User: What surface does this nanobody cover on its target, methylated-DNA--[protein]-cysteine S-methyltransferase from an Acidimicrobiaceae bacterium?

Target: MLSRKVVEMAAVSEKISVDLASFQSPFGKVLYAYSKVGLSALGFGEEFEELSIPSRFEPSGKVTISEPIDTALTEYFDGSPNSLDRVDLDLAESGFYSKCRVELRRIPFGRTVTYGGLAALAGNPRAYRAAASACSSNPVPLFIPCHRVISSDGSMGGYAFGTALKASLLAFEAKSSGN

Starting nanobody: QVQLQESGGGLVQAGGSLRLSCAASGGIISEASMAWFRQAPGKAREFAAGIFSIDGSTDYEDSVKGRFTISRDNAKNTMYLQMNSLKPEDTAVYYCAAGFFKNRKVLKNERFYVYWGKGTQVTVSS

The predicted pose of the binder on its target:
Amino acid sequence: MLSRKVVEMAAVSEKISVDLASFQSPFGKVLYAYSKVGLSALGFGEEFEELSIPSRFEPSGKVTISEPIDTALTEYFDGSPNSLDRVDLDLAESGFYSKCRVELRRIPFGRTVTYGGLAALAGNPRAYRAAASACSSNPVPLFIPCHRVISSDGSMGGYAFGTALKASLLAFEAKSSGN
Amino acid sequence: QVQLQESGGGLVQAGGSLRLSCAASGGIISEASMAWFRQAPGKAREFAAGIFSIDGSTDYEDSVKGRFTISRDNAKNTMYLQMNSLKPEDTAVYYCAAGFFKNRKVLKNERFYVYWGKGTQVTVSS
């Protein structure tokens, strides 16, 4: 009989089942995938084929709303500053990217940091390219708020779903928080 | 970067008309929802009129409905506000604004608009 540790490692190697759902936001349709652990992928798009789901997950074939995620998104787009923080995430994480995403999640609603600032918060102030890569490869935008990271000159930088959406999210947050 | 510039404000007698213009640069207004907001002395900035990007539908604040007409000229990349039958209560700084929201209608809260002009003063004398 395999040890408990070996059995747990074998179970981790299997693909994790995720359900799919959509949410209508003021700035476009949101598509998301979630496991029993938590939110696994999120993107702006019209069809589920546009959602980039990490390879460790496998769609179940079910399209059904997650009440915690749907409620959090509803509250966020109503201007509530902390609604997304309570949703559990199902991320495969190690190394510098994990440190970046922990610090990303701490950036307050309505506030921004620079890519260099994010790198410094994550423990390596010279690693601004790696910090930018952590943003561009973020599997769960909004919930890990990579839209709150900007260039040092105040310009938008990039965003996976376009700079107009990034600007809209930042303006929405600033005006909802009184900034 | 999108920039918005208002023009056409000024002093007008009650019952008169003005046409405000909002010229856009660095972006295409047909891809944006556009609106006019106004701020009367001592008051919060309030929605006046808007036009939705996708279907061109319009919406108006009740106090200006029937007197104000919002329109756009995509070839000139310019939005207009035709203001008729002006009243002293219409005295305000008028701001044009652009947003990229994708709801099925004009949104009236300023938090949905990302680019703003500097405003143009409209003064309606009695």

Reply: It covers the target's P26–G28 loop, D78 and a helical face from A164 to K175, mainly with its CDR3 loop. Numbering is sequential along each chain, not an antibody scheme. All structures and binding outcomes here come from computation, not experiment.

User: Suppose the first round introduces F100→R, N103→P and Y115→F into CDR3. F100 rests on target A164, N103 grazes target S25 and P26, and Y115 grazes target A167. What happens to binding?

Reply: Predicted binding decreases sharply, and no reliable binding position emerges. Added charge or a proline-constrained backbone could be responsible, but the effects can't be separated. The start remains the parent sequence, the best design so far.

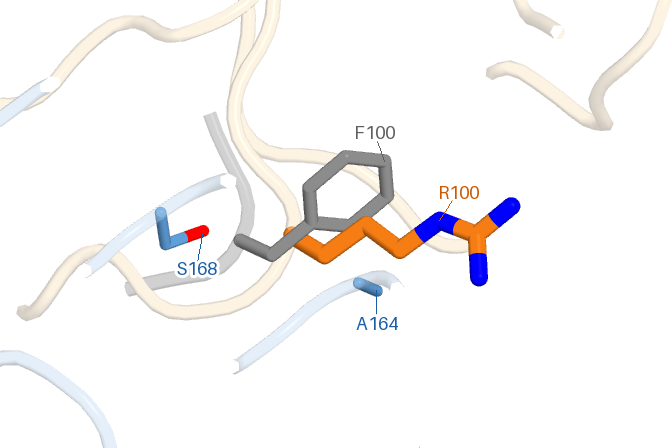
F100→R overlaid on the parent's pose near target A164 and S168, with the old side chain gray, the new one orange and target residues blue. Here and below, any dashes link polar atoms that lie close in one sampled model; the text follows the consensus of the predictions, so the two can differ.

User: Is N103→S alone, at that light contact with target S25 and P26, harmful or helpful?

Reply: Helpful, apparently, with a large predicted gain. S103 forms a backbone-to-backbone hydrogen bond with target P26. Binder V106 now also leans on that proline, while binder R111 gains contact with target K175 and a hydrogen bond to target S176. Serine may let the whole loop settle differently. This becomes the parent sequence.

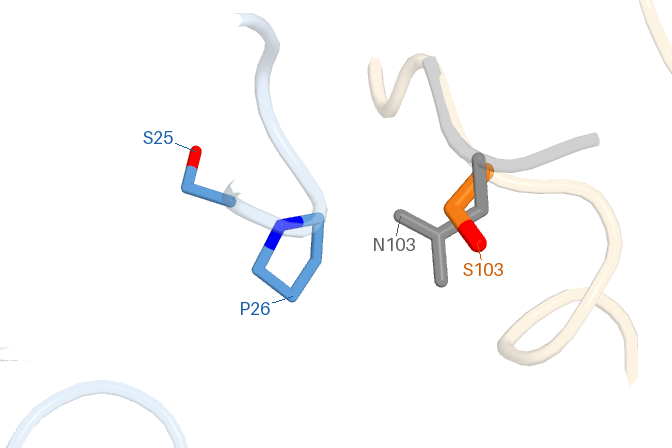
N103→S beside target S25 and P26.

User: True or false: F100→W, enlarging the ring that rests on target A164, would boost affinity.

Reply: False; predicted affinity goes down steeply. W100 only brushes target F27 and S168, and the A164 packing is gone. The larger ring seems not to seat well in this sequence, so F100 stays.

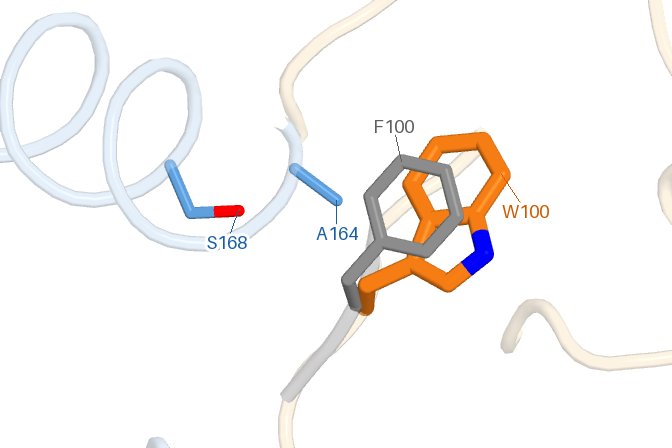
F100→W near target A164 and S168.

User: Evaluate K102→F, F112→M and V114→P: better binder, worse binder, or equivalent? K102 lies against target F27 and G28, with a backbone hydrogen bond to P26. F112 contacts target P26, F27 and F172, and V114 contacts target A167, S168 and A171.

Reply: A much worse binder in the prediction, with no dependable placement. The substitutions may disturb the hold on both the target's loop and its helix. None is kept.

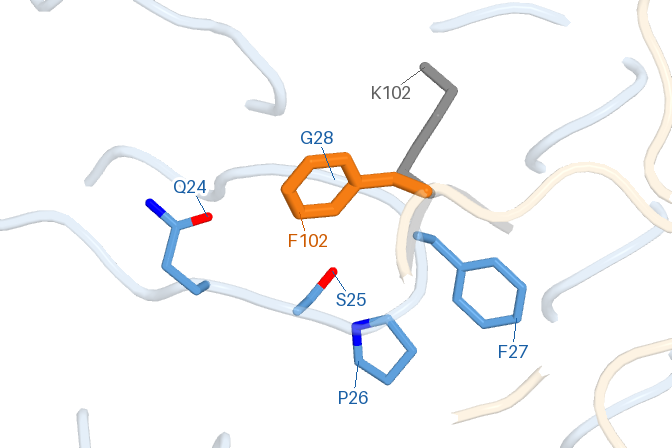
K102→F overlaid on the parent's pose beside target Q24 through G28.

User: Explain briefly how K102→M, R111→L and Y115→V change binding. K102 lines the target loop and Y115 grazes target A167. R111 touches target F172 and K175, and hydrogen-bonds to target S176 and the D78 backbone.

Reply: They erode predicted binding severely, leaving no convincing complex. Leucine cannot make arginine's side-chain hydrogen bonds, a plausible cause, though the other substitutions may contribute. The parent sequence stands.

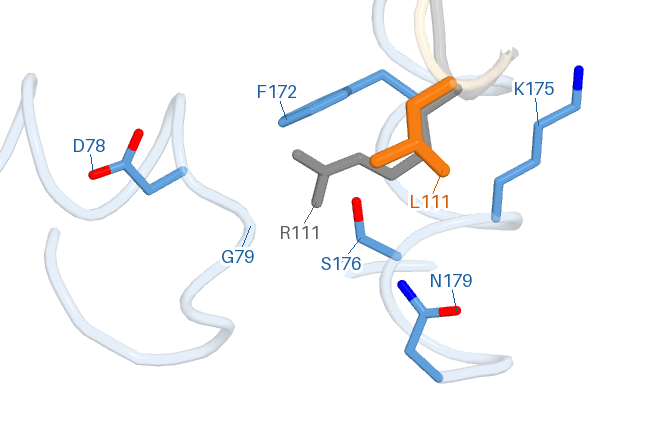
R111→L near target D78, F172, K175 and S176.

User: Binder F101 sits against target F27. Does F101→W make a better or a worse binder?

Reply: A far worse binder, as modelled, and its position on the target is uncertain. Tryptophan is also aromatic, so its extra bulk or different shape is the likely problem. F101 stays.

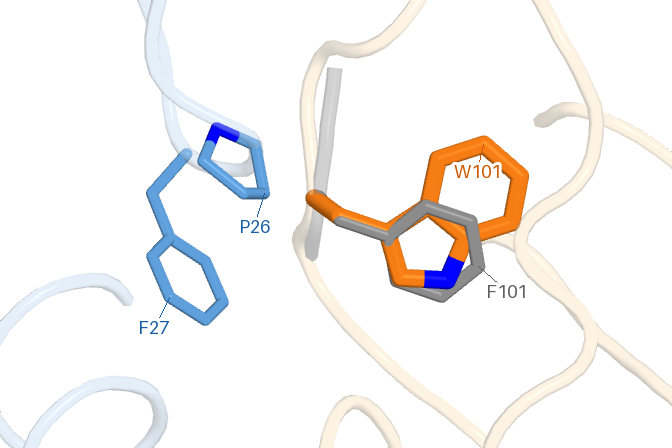
F101→W beside target P26 and F27.

User: What happens to binding with F101→I, Y113→K and V114→N? F101 meets target F27, Y113 skims target A171 and K175, and V114 lies on the target helix.

Reply: Computed binding decreases greatly, without a trustworthy arrangement to inspect. Losing the ring at binder position 101 may matter, but this round doesn't isolate it. All three are dropped.

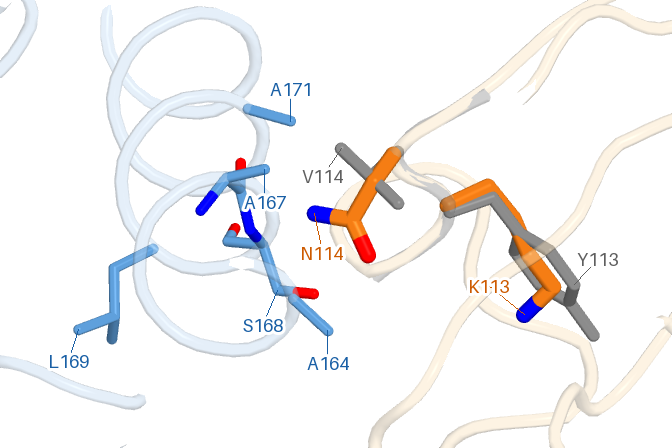
V114→N and Y113→K overlaid on the parent's pose near target A167, S168 and A171.

User: Is V114→A, trimming the side chain on target A167, S168 and A171, harmful or helpful?

Reply: Neither, apparently: predicted binding is about the same. A114 packs only against target A167, suggesting that valine's wider reach adds little. The parent sequence keeps valine.

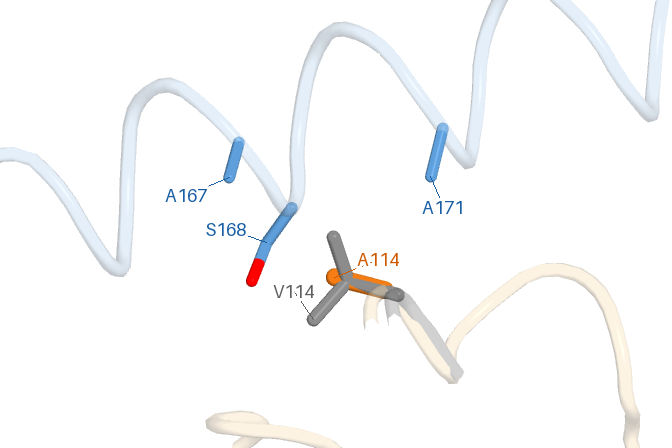
V114→A beside target A167, S168 and A171.

User: True or false: combining V114→A with S103→D and N109→D would boost affinity. S103 has the backbone bond to target P26, while N109 has no lasting target contact.

Reply: True, predicted affinity goes up. D103 keeps the bond and adds packing against target P26, D109 makes no lasting contact, and A114 again rests on target A167. Since V114→A alone is neutral, one or both aspartates probably help. All three enter the parent sequence.

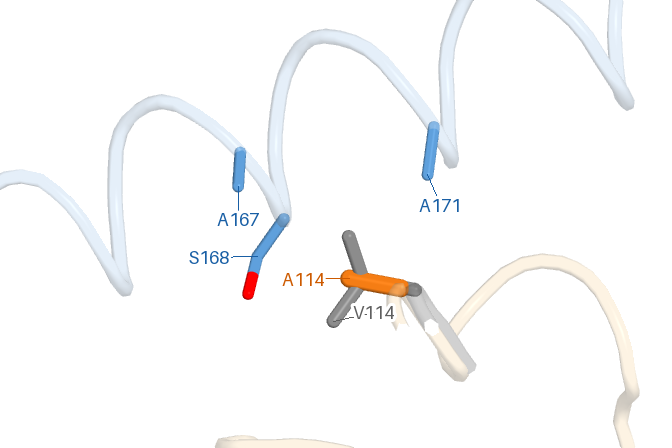
V114→A with target A167, S168 and A171.

User: Evaluate K108→A, at a CDR3 position without stable target contact: better, worse, or equivalent?

Reply: Equivalent, by prediction. Alanine doesn't engage the target either, which probably explains the indifference. The parent sequence is unchanged.

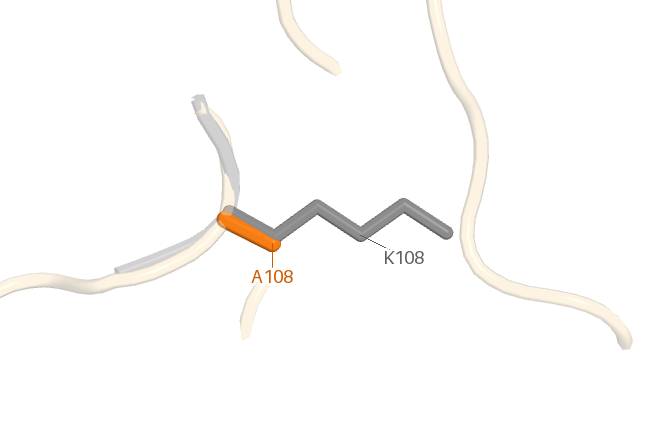
K108→A, with no target residue close enough to draw.

User: Explain how F101→N, removing the ring against target F27, changes binding.

Reply: It erodes modelled binding. N101 only skims target P26 and F27. A small polar amide probably can't replace the nonpolar contact between two rings, so F101 is retained.

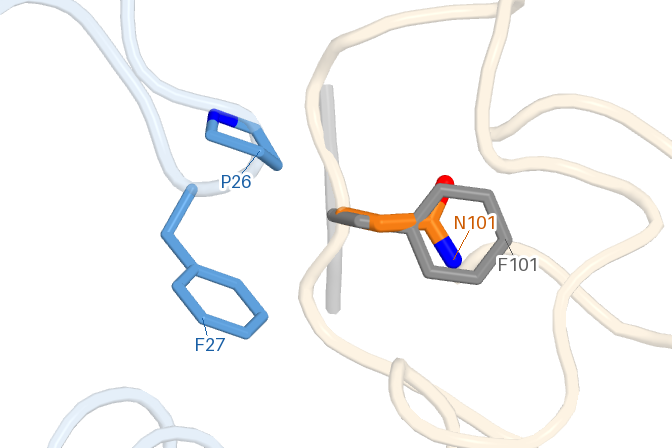
F101→N beside target P26 and F27.

User: Do I29→F and A32→Y in CDR1, together with F100→W, make a better or a worse binder? Neither CDR1 residue steadily touches the target, and F100 still rests on target A164.

Reply: A better binder, according to the prediction. W100 now nestles against target F27, A164 and L165, and its backbone hydrogen-bonds to target S168. Binder Y32 grazes target A164, F29 makes no lasting contact, and A114 loses its packing on target A167.

Given the predicted loss from F100→W in round three, tryptophan's value seems to depend on its surroundings. Y32 might help position it, but F29 or the substitutions from round nine could also matter. This becomes the parent sequence.

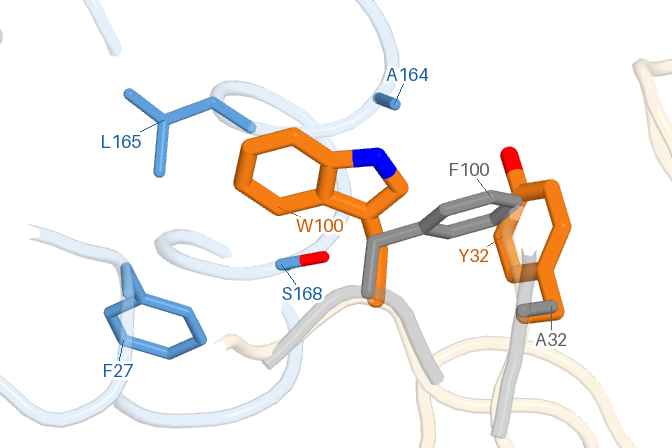
F100→W and A32→Y near target F27, A164, L165 and S168.

User: Suppose R111→S shortens the residue spanning target D78, F172, K175 and S176. What happens to binding?

Reply: Predicted binding decreases. S111 keeps only the contact with target K175, and both hydrogen bonds disappear. Serine is presumably too short to bridge these sites, so arginine stays.

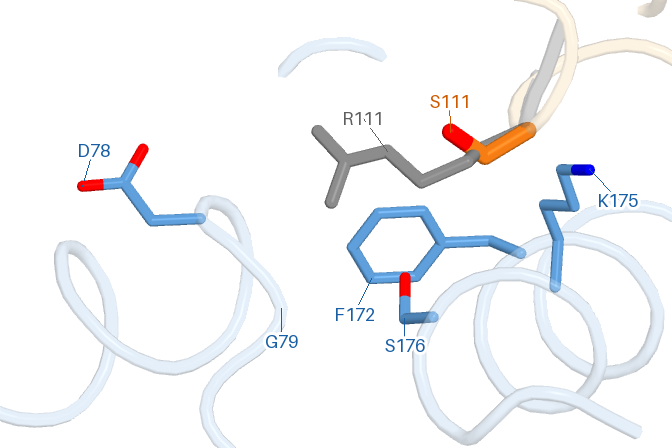
R111→S near target D78, F172, K175 and S176.

User: K102 bonds to the backbone of target P26 and lies along target F27 and G28. Is K102→Q harmful or helpful?

Reply: Harmful, apparently, for computed binding. Q102 keeps the same contacts, so they don't explain the loss. Lysine's positive charge might contribute, and it stays in the parent sequence.

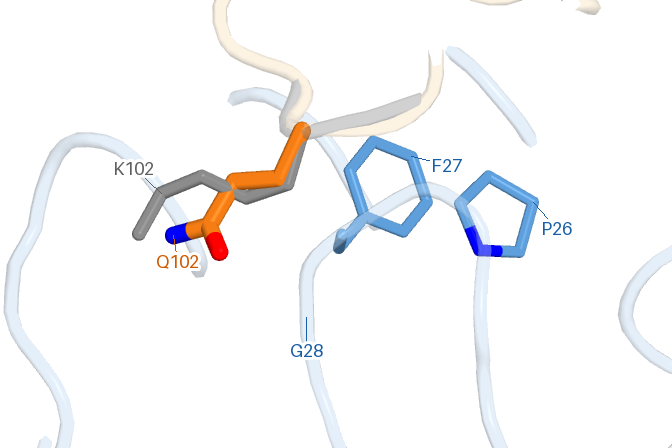
K102→Q beside target P26, F27 and G28.

User: True or false: Y32→K, F101→W and A114→G would boost affinity. Y32 brushes target A164, F101 meets target F27, and A114 skims the target helix.

Reply: False; expected affinity goes down sharply, and no clear binding arrangement emerges. F101→W is a suspect given round six, though the other two may add to the damage. None carries forward.

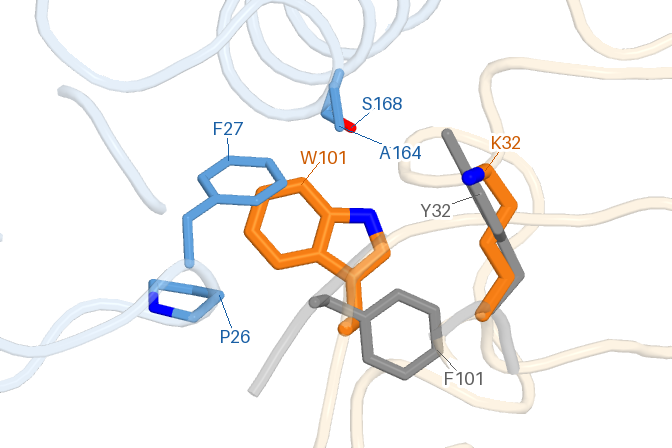
F101→W and Y32→K overlaid on the parent's pose near target P26, F27, A164 and S168.

User: Evaluate D103→F, F112→L and Y113→K: better, worse, or equivalent? D103 holds target P26, F112 contacts target P26, F27 and F172, and Y113 grazes target A171.

Reply: A far worse binder is predicted, with no reliable fit. Leucine may bridge the target's rings poorly, or phenylalanine may crowd target P26, but no single cause is established. The parent sequence stands.

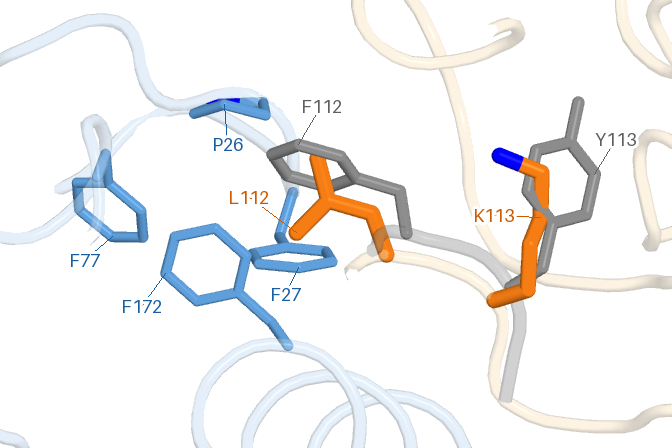
F112→L and Y113→K overlaid on the parent's pose near target P26, F27, F77 and F172.

User: Which design is best overall?

Reply: The design from round twelve, predicted to bind far better than the start and with a confidently modelled interface. It carries I29→F, A32→Y, F100→W, N103→D, N109→D and V114→A.

Final nanobody: QVQLQESGGGLVQAGGSLRLSCAASGGIFSEYSMAWFRQAPGKAREFAAGIFSIDGSTDYEDSVKGRFTISRDNAKNTMYLQMNSLKPEDTAVYYCAAGWFKDRKVLKDERFYAYWGKGTQVTVSS

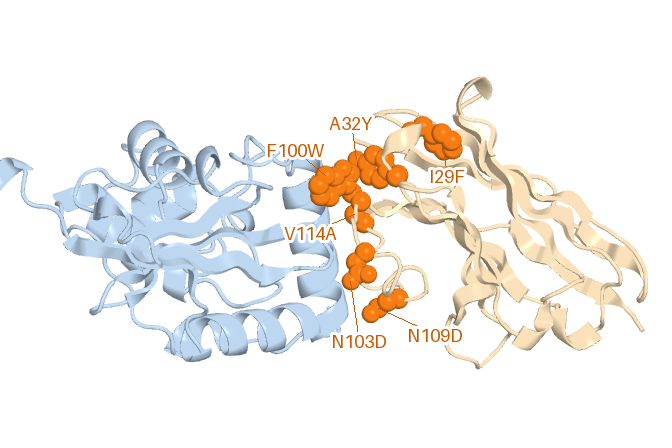
The final complex, with the target pale blue, the binder pale orange and side chains that differ from the start as orange spheres.

User: What does this target want from a binder?

Reply: The predictions favor aromatic CDR3 side chains around target F27: phenylalanine at 101, phenylalanine at 112 reaching target F172 as well, and tryptophan at 100, though only alongside the later substitutions. They favor lysine at 102 and serine or aspartate at 103, both positions bonding through their backbones to target P26, with binder V106 against the same proline. At 111 they favor a long arginine linking target D78 and S176. Binder positions 108 and 114 tolerate alanine.

They disfavor tryptophan or asparagine at 101, glutamine at 102 and serine at 111. Replacing binder F112 also looks risky, although it only ever changes together with other residues.